Scientist: The target is an archaeal DUF3368 domain-containing protein.

Target sequence: MKKYLAVSNAGPLIHLSKVSLLFLLRKLYGKVAVPLEVKVEVVDKGKEKGFLDAYIVEEAIGNWIEIVRVEIPSRLAEISEGIGLKKAEAKVIYFAFKNNITALLDDLPARDLARRLGVKVRGSLGVIVESLKNGFISKKEALKAVDDLSDIMYLSVDVYRLVKREIENFRF

Starting minibinder: MTPKEKKTQENFIARLLILLVIKQYGKQSKETKQDIVIQNLAEMGINDEEEAKKIFNEVYKRL

This is the structural model for those sequences.
């Protein structure tokens, strides 16, 4: 029995909070694991900068987000740095790999690398689409979310158009 | 750390190293990249060459 169904990096936490959709992670995954380094980036540093999403994420930590400590050997850390993974990204991907759970990542290079390592990956847009498929949000809400995300994170024109078409064409 | 946990960690290290070597030595032959991976894994104490070759071929085919 898996204690967690997903582990998250900073991007999805920040982006979904900014569009008021962080709660979808709870609906899709129940409890979500977050490495300590990610909590420091999102909550501690976010509070120093006055970002309201830091407080939204902090409240979830007291409830359905659990902080995990991920130990990686120095040799793994060195290889990760060499391939361009940030320390927090390496811990997220390794935790997902060893527990066979989804890694929540928005950074495109990190997502590609995780997939090549055999790790299941989902980003903020994927959370929106999956939530629509599960009936947690309407088509109208999903389309608005995509537009709101496009204002706060990088989305290529091709990805933006593809995702909007997928939402428009979704049928049960 | 259990033997299963050690094997899982070594598998992850091997896969990540293979991707690094492919990125850094892209112009070299497949065989040269494989040899570099096997040598570096051996330096880390990961000495099962047949398993390393198997993992290498799995990762390489998906490129």
């Amino acid at each position: 029995m898996k204690k967690y169904l997903a582990v998250s990096n900073a991007g999805p936490l920040i982006h979904l909070s900014k569009v008021s959709l962080l709660f979808l992670l709870r609906k899709l995954y129940g409890k979500v694991a977050v490495p300590l380094e990610v909590k420091v980036e999102v909550v501690d540093k976010g509070k120093e900068k006055g970002f309201l999403d830091a407080y939204i994420v902090e409240e979830a930590i007291g409830n359905w987000i659990e902080i995990v400590r991920v130990e990686i050997p120095s040799r793994l850390a060195e290889i990760s740095e060499g391939i361009g993974l940030k320390k927090a990204e390496a811990k997220v991907i390794y935790f997902a790999f060893k527990n066979n759970i989804t890694a929540l990542l928005d950074d495109l290079p990190a997502r590609d690398l995780a997939r090549r390592l055999g790790v299941k990956v989902r980003g903020s847009l994927g959370v929106i689409v999956e939530s629509l498929k599960n009936g947690f949000i309407s088509k109208k809400e999903a389309l608005k979310a995509v537009d709101d995300l496009s204002d706060i994170m990088y989305l290529s024109v091709d990805v933006y158009r593809l995702v909007k078409r997928e939402i428009e064409n979704f049928r049960f | 750390m259990t033997p299963k946990e050690k094997k899982t960690q070594e598998n992850f290290i091997a896969r990540l190293l293979i991707l690094l070597v492919i990125k850094q030595y892209g112009k070299q032959s497949k065989e040269t990249k494989q040899d570099i991976v096997i040598q570096n894994l051996a330096e880390m104490g990961i000495n099962d060459e047949e398993e390393a070759k198997k993992i290498f071929n799995e990762v390489y085919k998906r490129l």

Colleague: All structures and effects on binding here are computed rather than measured.

Scientist: What does N11W/R15I do to the binder?

Colleague: It makes a far poorer predicted binder, so the starting design stays. In binder helix 1, W11 only grazes target F97, as N11 does. Position 15 trades its packing on F97 for target L117, while binder L19 loses L117. The added hydrophobic bulk seems to buy little.

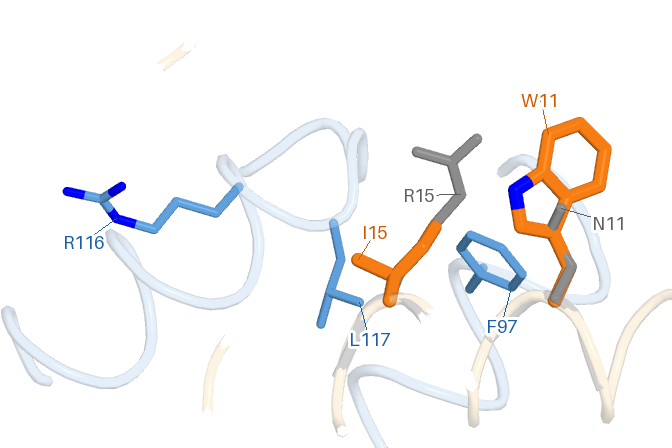
R15I and N11W near target F97, R116 and L117, with old side chains gray, new ones orange and target residues blue. Throughout, dashed lines are the polar contacts of just the one model drawn; the description keeps to bonds found in a majority of the models.

Scientist: What about Q9P/L20A/K23D?

Colleague: This step gives a much poorer predicted binder and is dropped. Q9 packs against target P73 and Y94 and hydrogen-bonds to Y94, whereas proline hardly reaches Y94 and may strain the helix. A20 loses most of leucine's contact with target I79, G82 and I83, and D23 loses the hydrogen bond to the I83 backbone. Any of these could matter.

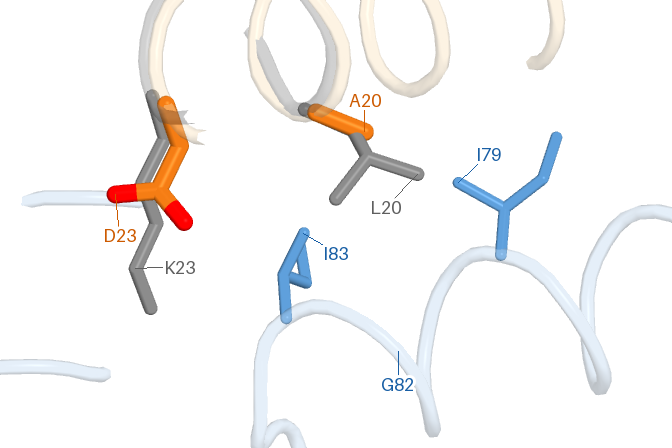
L20A and K23D beside target I79, G82 and I83.

Scientist: And F12I/L63M?

Colleague: The predicted binder is far poorer, so neither is kept. F12 nestles among target L76, I93, Y94, F97 and L117. The smaller isoleucine retains only Y94 and F97, adding K98, and the binder shifts position. Terminal M63 gains contact with target R116, but the lost hydrophobic packing probably outweighs that.

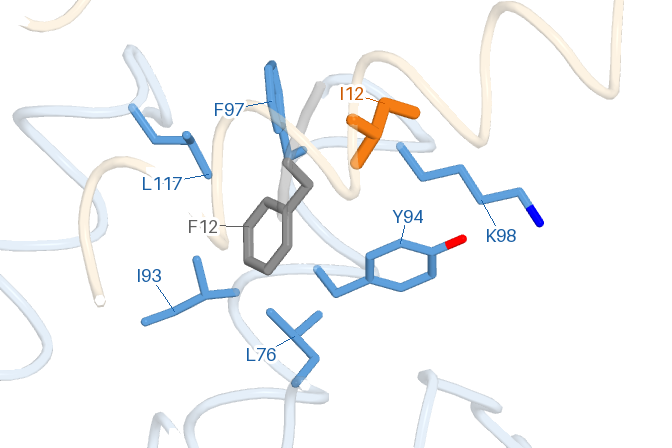
F12I among target L76, I93, Y94, F97, K98 and L117.

Scientist: How does T8I/K61A fare?

Colleague: It is a better predicted binder and becomes the best design so far. Like threonine, I8 lies against target F97 and K98, and it may better suit the ring and lysine's hydrocarbon stem. Binder N11 gains packing on F97, and L19 replaces L16 against target I83. Position 61, in helix 3, has no lasting target contact either way, though the two substitutions' effects cannot be separated.

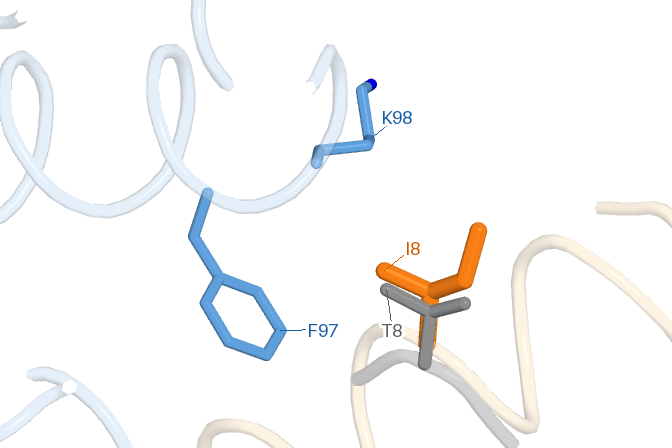
T8I beside target F97 and K98.

Scientist: With those carried forward, what comes of Q9L/F12W?

Colleague: A far poorer predicted binder, which is discarded. L9 loses target P73 and only skims L76 and Y94. W12 keeps most of phenylalanine's partners but loses L76, and binder L16 loses target I79. The larger ring may fit this patch less well.

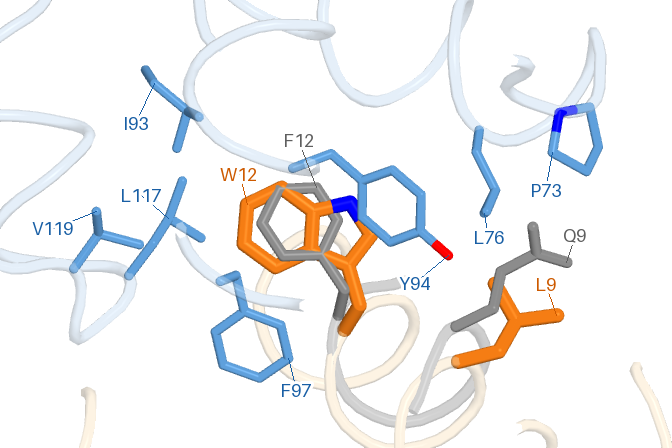
F12W and Q9L near target P73, L76, I93, Y94, F97 and L117.

Scientist: What about L17Y/E43D?

Colleague: Predicted binding is about the same, and the best design so far stays. Y17 rests on target I79, which leucine only brushes, while position 43 in helix 2 stays out of the interface. The extra packing brings no evident gain.

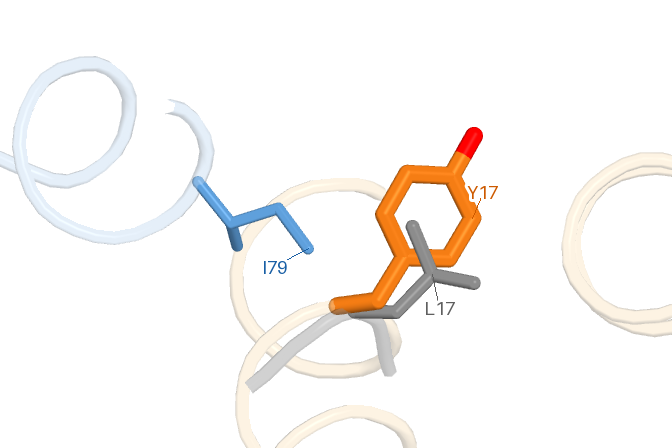
L17Y beside target I79.

Scientist: And Q9L/R15M/L19D?

Colleague: That is a much poorer predicted binder and is set aside. Here L9 keeps target P73 and Y94, and M15 keeps F97 while adding L117. D19 forms a salt bridge with target R116 and touches L113, but gives up leucine's packing on I83 and L117. A charge may be costly on this largely hydrophobic surface, even when paired.

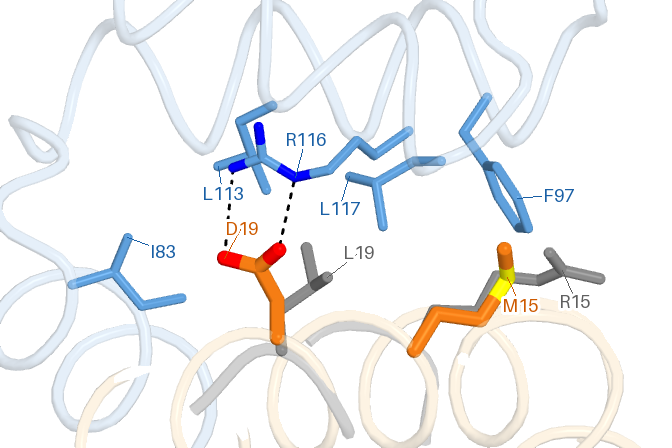
L19D and R15M near target I83, F97, L113, R116 and L117.

Scientist: What happens with F12Y/L19E/L63D?

Colleague: The result is a poorer predicted binder, also dropped. Y12 keeps all of phenylalanine's partners, and both acids form salt bridges with target R116, but E19 loses target I83 and L117. That loss, or burying tyrosine's hydroxyl, could offset the charge pairing.

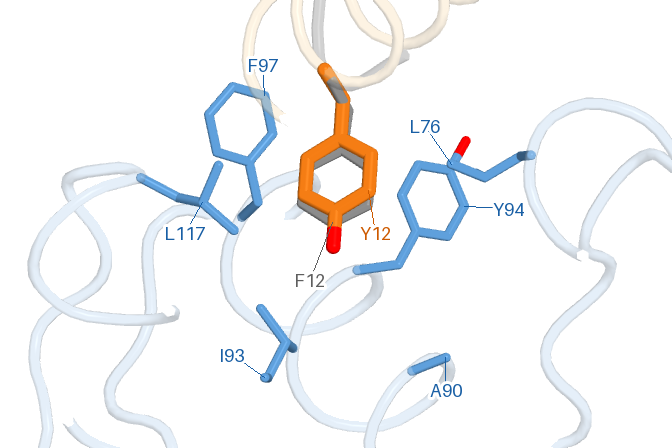
F12Y among target L76, I93, Y94, F97 and L117.

Scientist: How about I8Y/F12M/L17A?

Colleague: It yields a far poorer predicted binder and is not kept. Y8 only grazes target F97 and K98, M12 loses target L117, and position 17 remains marginal against I79. Looser packing at binder positions 8 and 12 is a plausible cause.

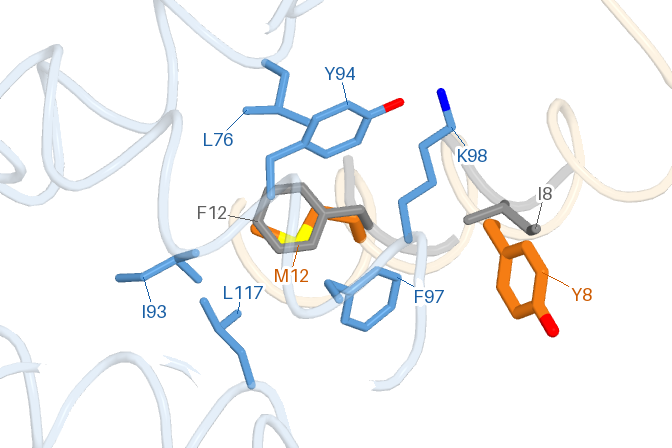
F12M and I8Y near target L76, Y94, F97, K98 and L117.

Scientist: What does L16F/L63F do?

Colleague: It leaves a much poorer predicted binder, so both are dropped. F16 loses target I79 but reaches L85, A90 and L113, and F63 leans on target R116. The binder shifts, pulling its Q9 off target P73 and its F12 off L76. The new contacts may come at the expense of existing ones.

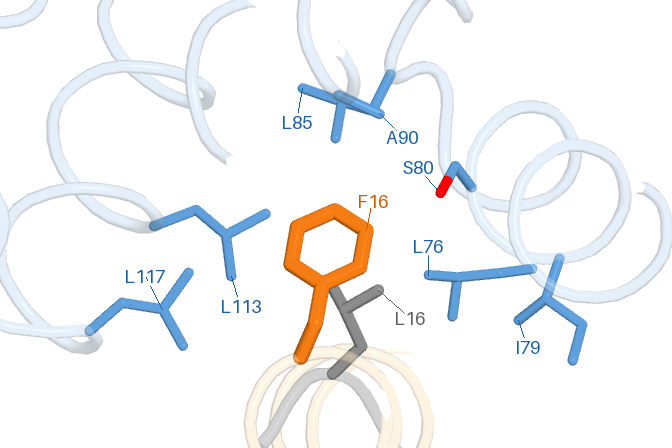
L16F among target L76, I79, L85, A90, L113 and L117.

Scientist: And F12L/M44Y?

Colleague: This pair makes a far poorer predicted binder and is rejected. L12 no longer reaches target I93, while Y44 in helix 2 keeps methionine's partners, target R75 and I79. Leucine may fill the site less completely than a flat ring, though Y44 could contribute too.

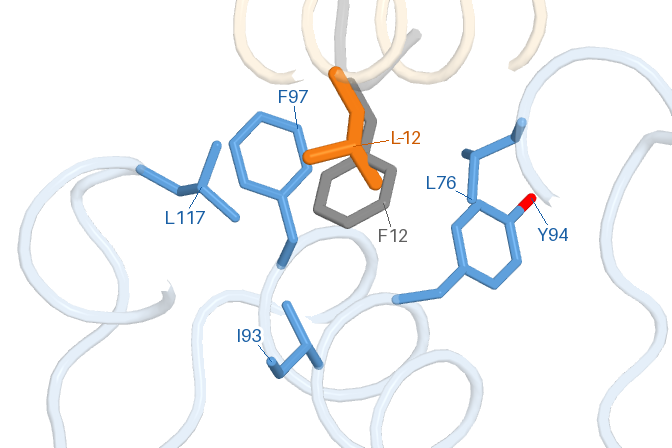
F12L among target L76, I93, Y94, F97 and L117.

Scientist: What about I8E/K23N?

Colleague: The predicted binder is much poorer, and neither carries forward. E8 scarcely meets target F97 and K98, forming no salt bridge with the lysine. The shorter N23 loses the hydrogen bond that K23 makes to the target's G82 backbone in the best design so far. Both ends of the contact surface appear to loosen.

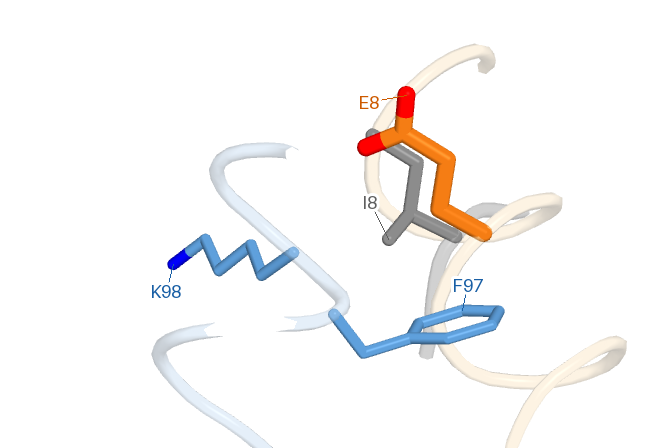
I8E beside target F97 and K98.

Scientist: How does I13V/L16F turn out?

Colleague: It is a roughly equal predicted binder, so it is not adopted. V13 keeps target L76 and adds P73. F16 again trades target I79 for contacts including L85, A90 and L113, while binder F12 loses L117. Phenylalanine can therefore be tolerated at 16, apparently depending on the accompanying substitution.

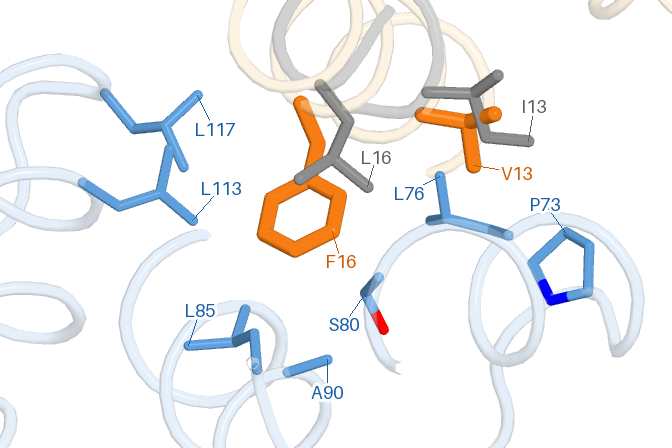
L16F and I13V near target P73, L76, L85, A90 and L113.

Scientist: And N11V/L16Y/M44D?

Colleague: That step produces a far poorer predicted binder and is discarded. V11 loses target F97. Y16 hydrogen-bonds to target S80, and D44 swaps packing on R75 and I79 for a salt bridge with R75. Binder Q9 also loses target P73 and Y94, so the new polar bonds seem not to repay the lost packing.

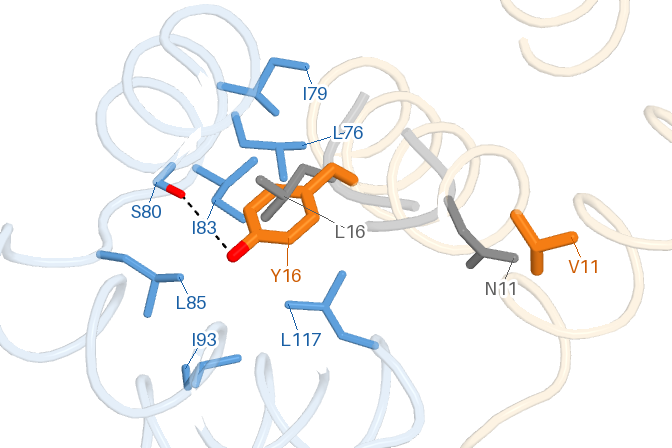
L16Y and N11V with target L76, I79, S80, I83 and L117.

Scientist: What comes of L17Q/I22V/N40R?

Colleague: A better predicted binder, which becomes the best design so far. Q17 only brushes target I79, as leucine does, and positions 22 and 40 have no stable target contact before or after. The backbone of binder M44 gains a hydrogen bond to target R75, but the substituted residues' own contacts do not explain the improvement.

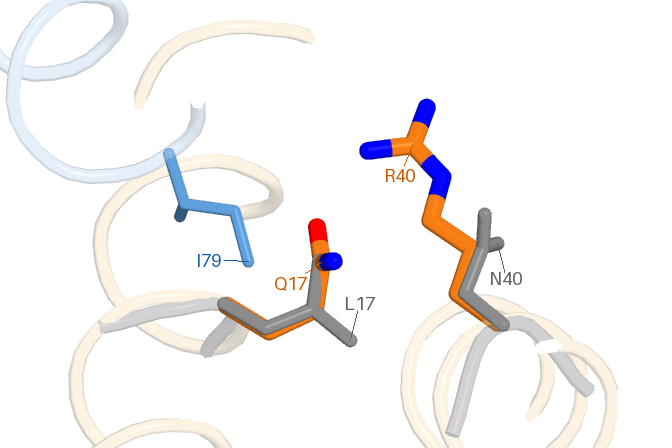
L17Q and N40R with target I79.

Scientist: Building on that, what about K27G/Q28K/A42K?

Colleague: Predicted binding is essentially unchanged, and they are not kept. Loop positions 27 and 28 and helix 2 position 42 do not engage the target in either version, which fits the outcome.

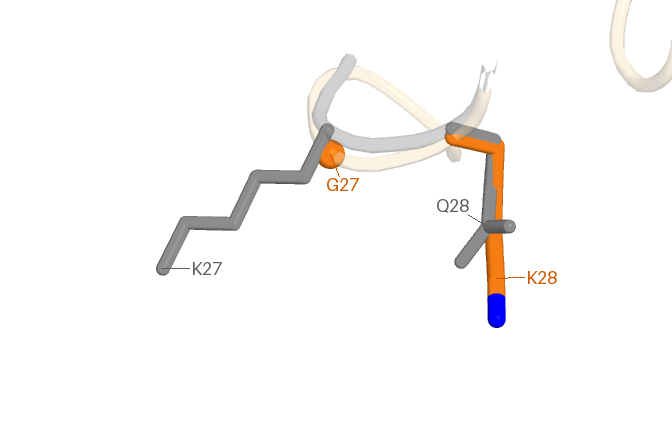
K27G and Q28K, with no target residue close enough to draw.

Scientist: And I18T/K54R?

Colleague: They give a far poorer predicted binder and are dropped. Neither position holds a target contact before or after, so contacts offer no explanation. Threonine might weaken helix 1 or the binder's own packing, but that is conjecture.

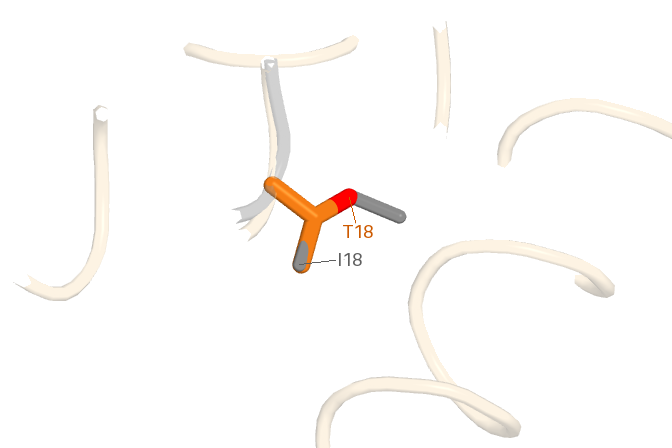
I18T, with no target residue close enough to draw.

Scientist: Which design is best overall?

Colleague: The one carrying T8I/L17Q/I22V/N40R/K61A. It is a better predicted binder than the start, with a confidently modelled interface.

Final sequence: MTPKEKKIQENFIARLQILLVVKQYGKQSKETKQDIVIQRLAEMGINDEEEAKKIFNEVYARL

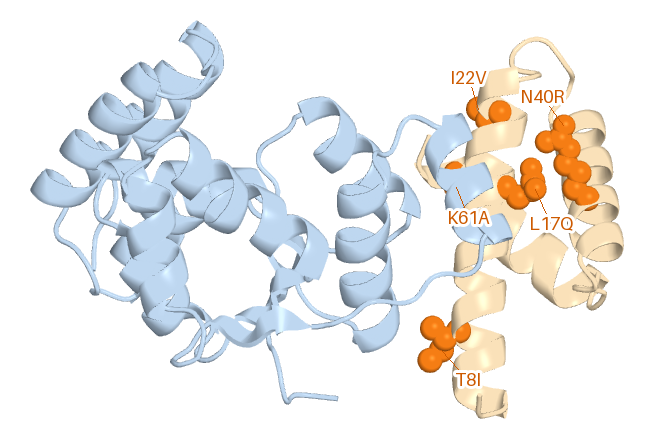
The final complex, with the target pale blue, the binder pale orange and side chains that differ from the start as orange spheres.

Scientist: So what does this target want from a binder?

Colleague: The predictions favor a helix with a mostly hydrophobic face. At its center is binder F12, against target L76, I93, Y94, F97 and L117. Every step replacing it fares worse, although each includes other substitutions. Isoleucine at binder position 8 suits target F97 and K98, and leucines at 16, 19 and 20 together cover target L76, I79, I83 and L117, with phenylalanine tolerated at 16 in one setting. Around the edges, the favored design keeps Q9 on target P73 and Y94, N11 and R15 on target F97, a long K23 reaching the target backbone, and M44 by target R75 and I79.

The predictions argue against trading packing for acidic side chains at binder positions 8, 19 or 44, even where a salt bridge forms, and against shortening 20 and 23. They also counsel care away from the interface, where substitutions such as I18T/K54R can be costly without touching the target.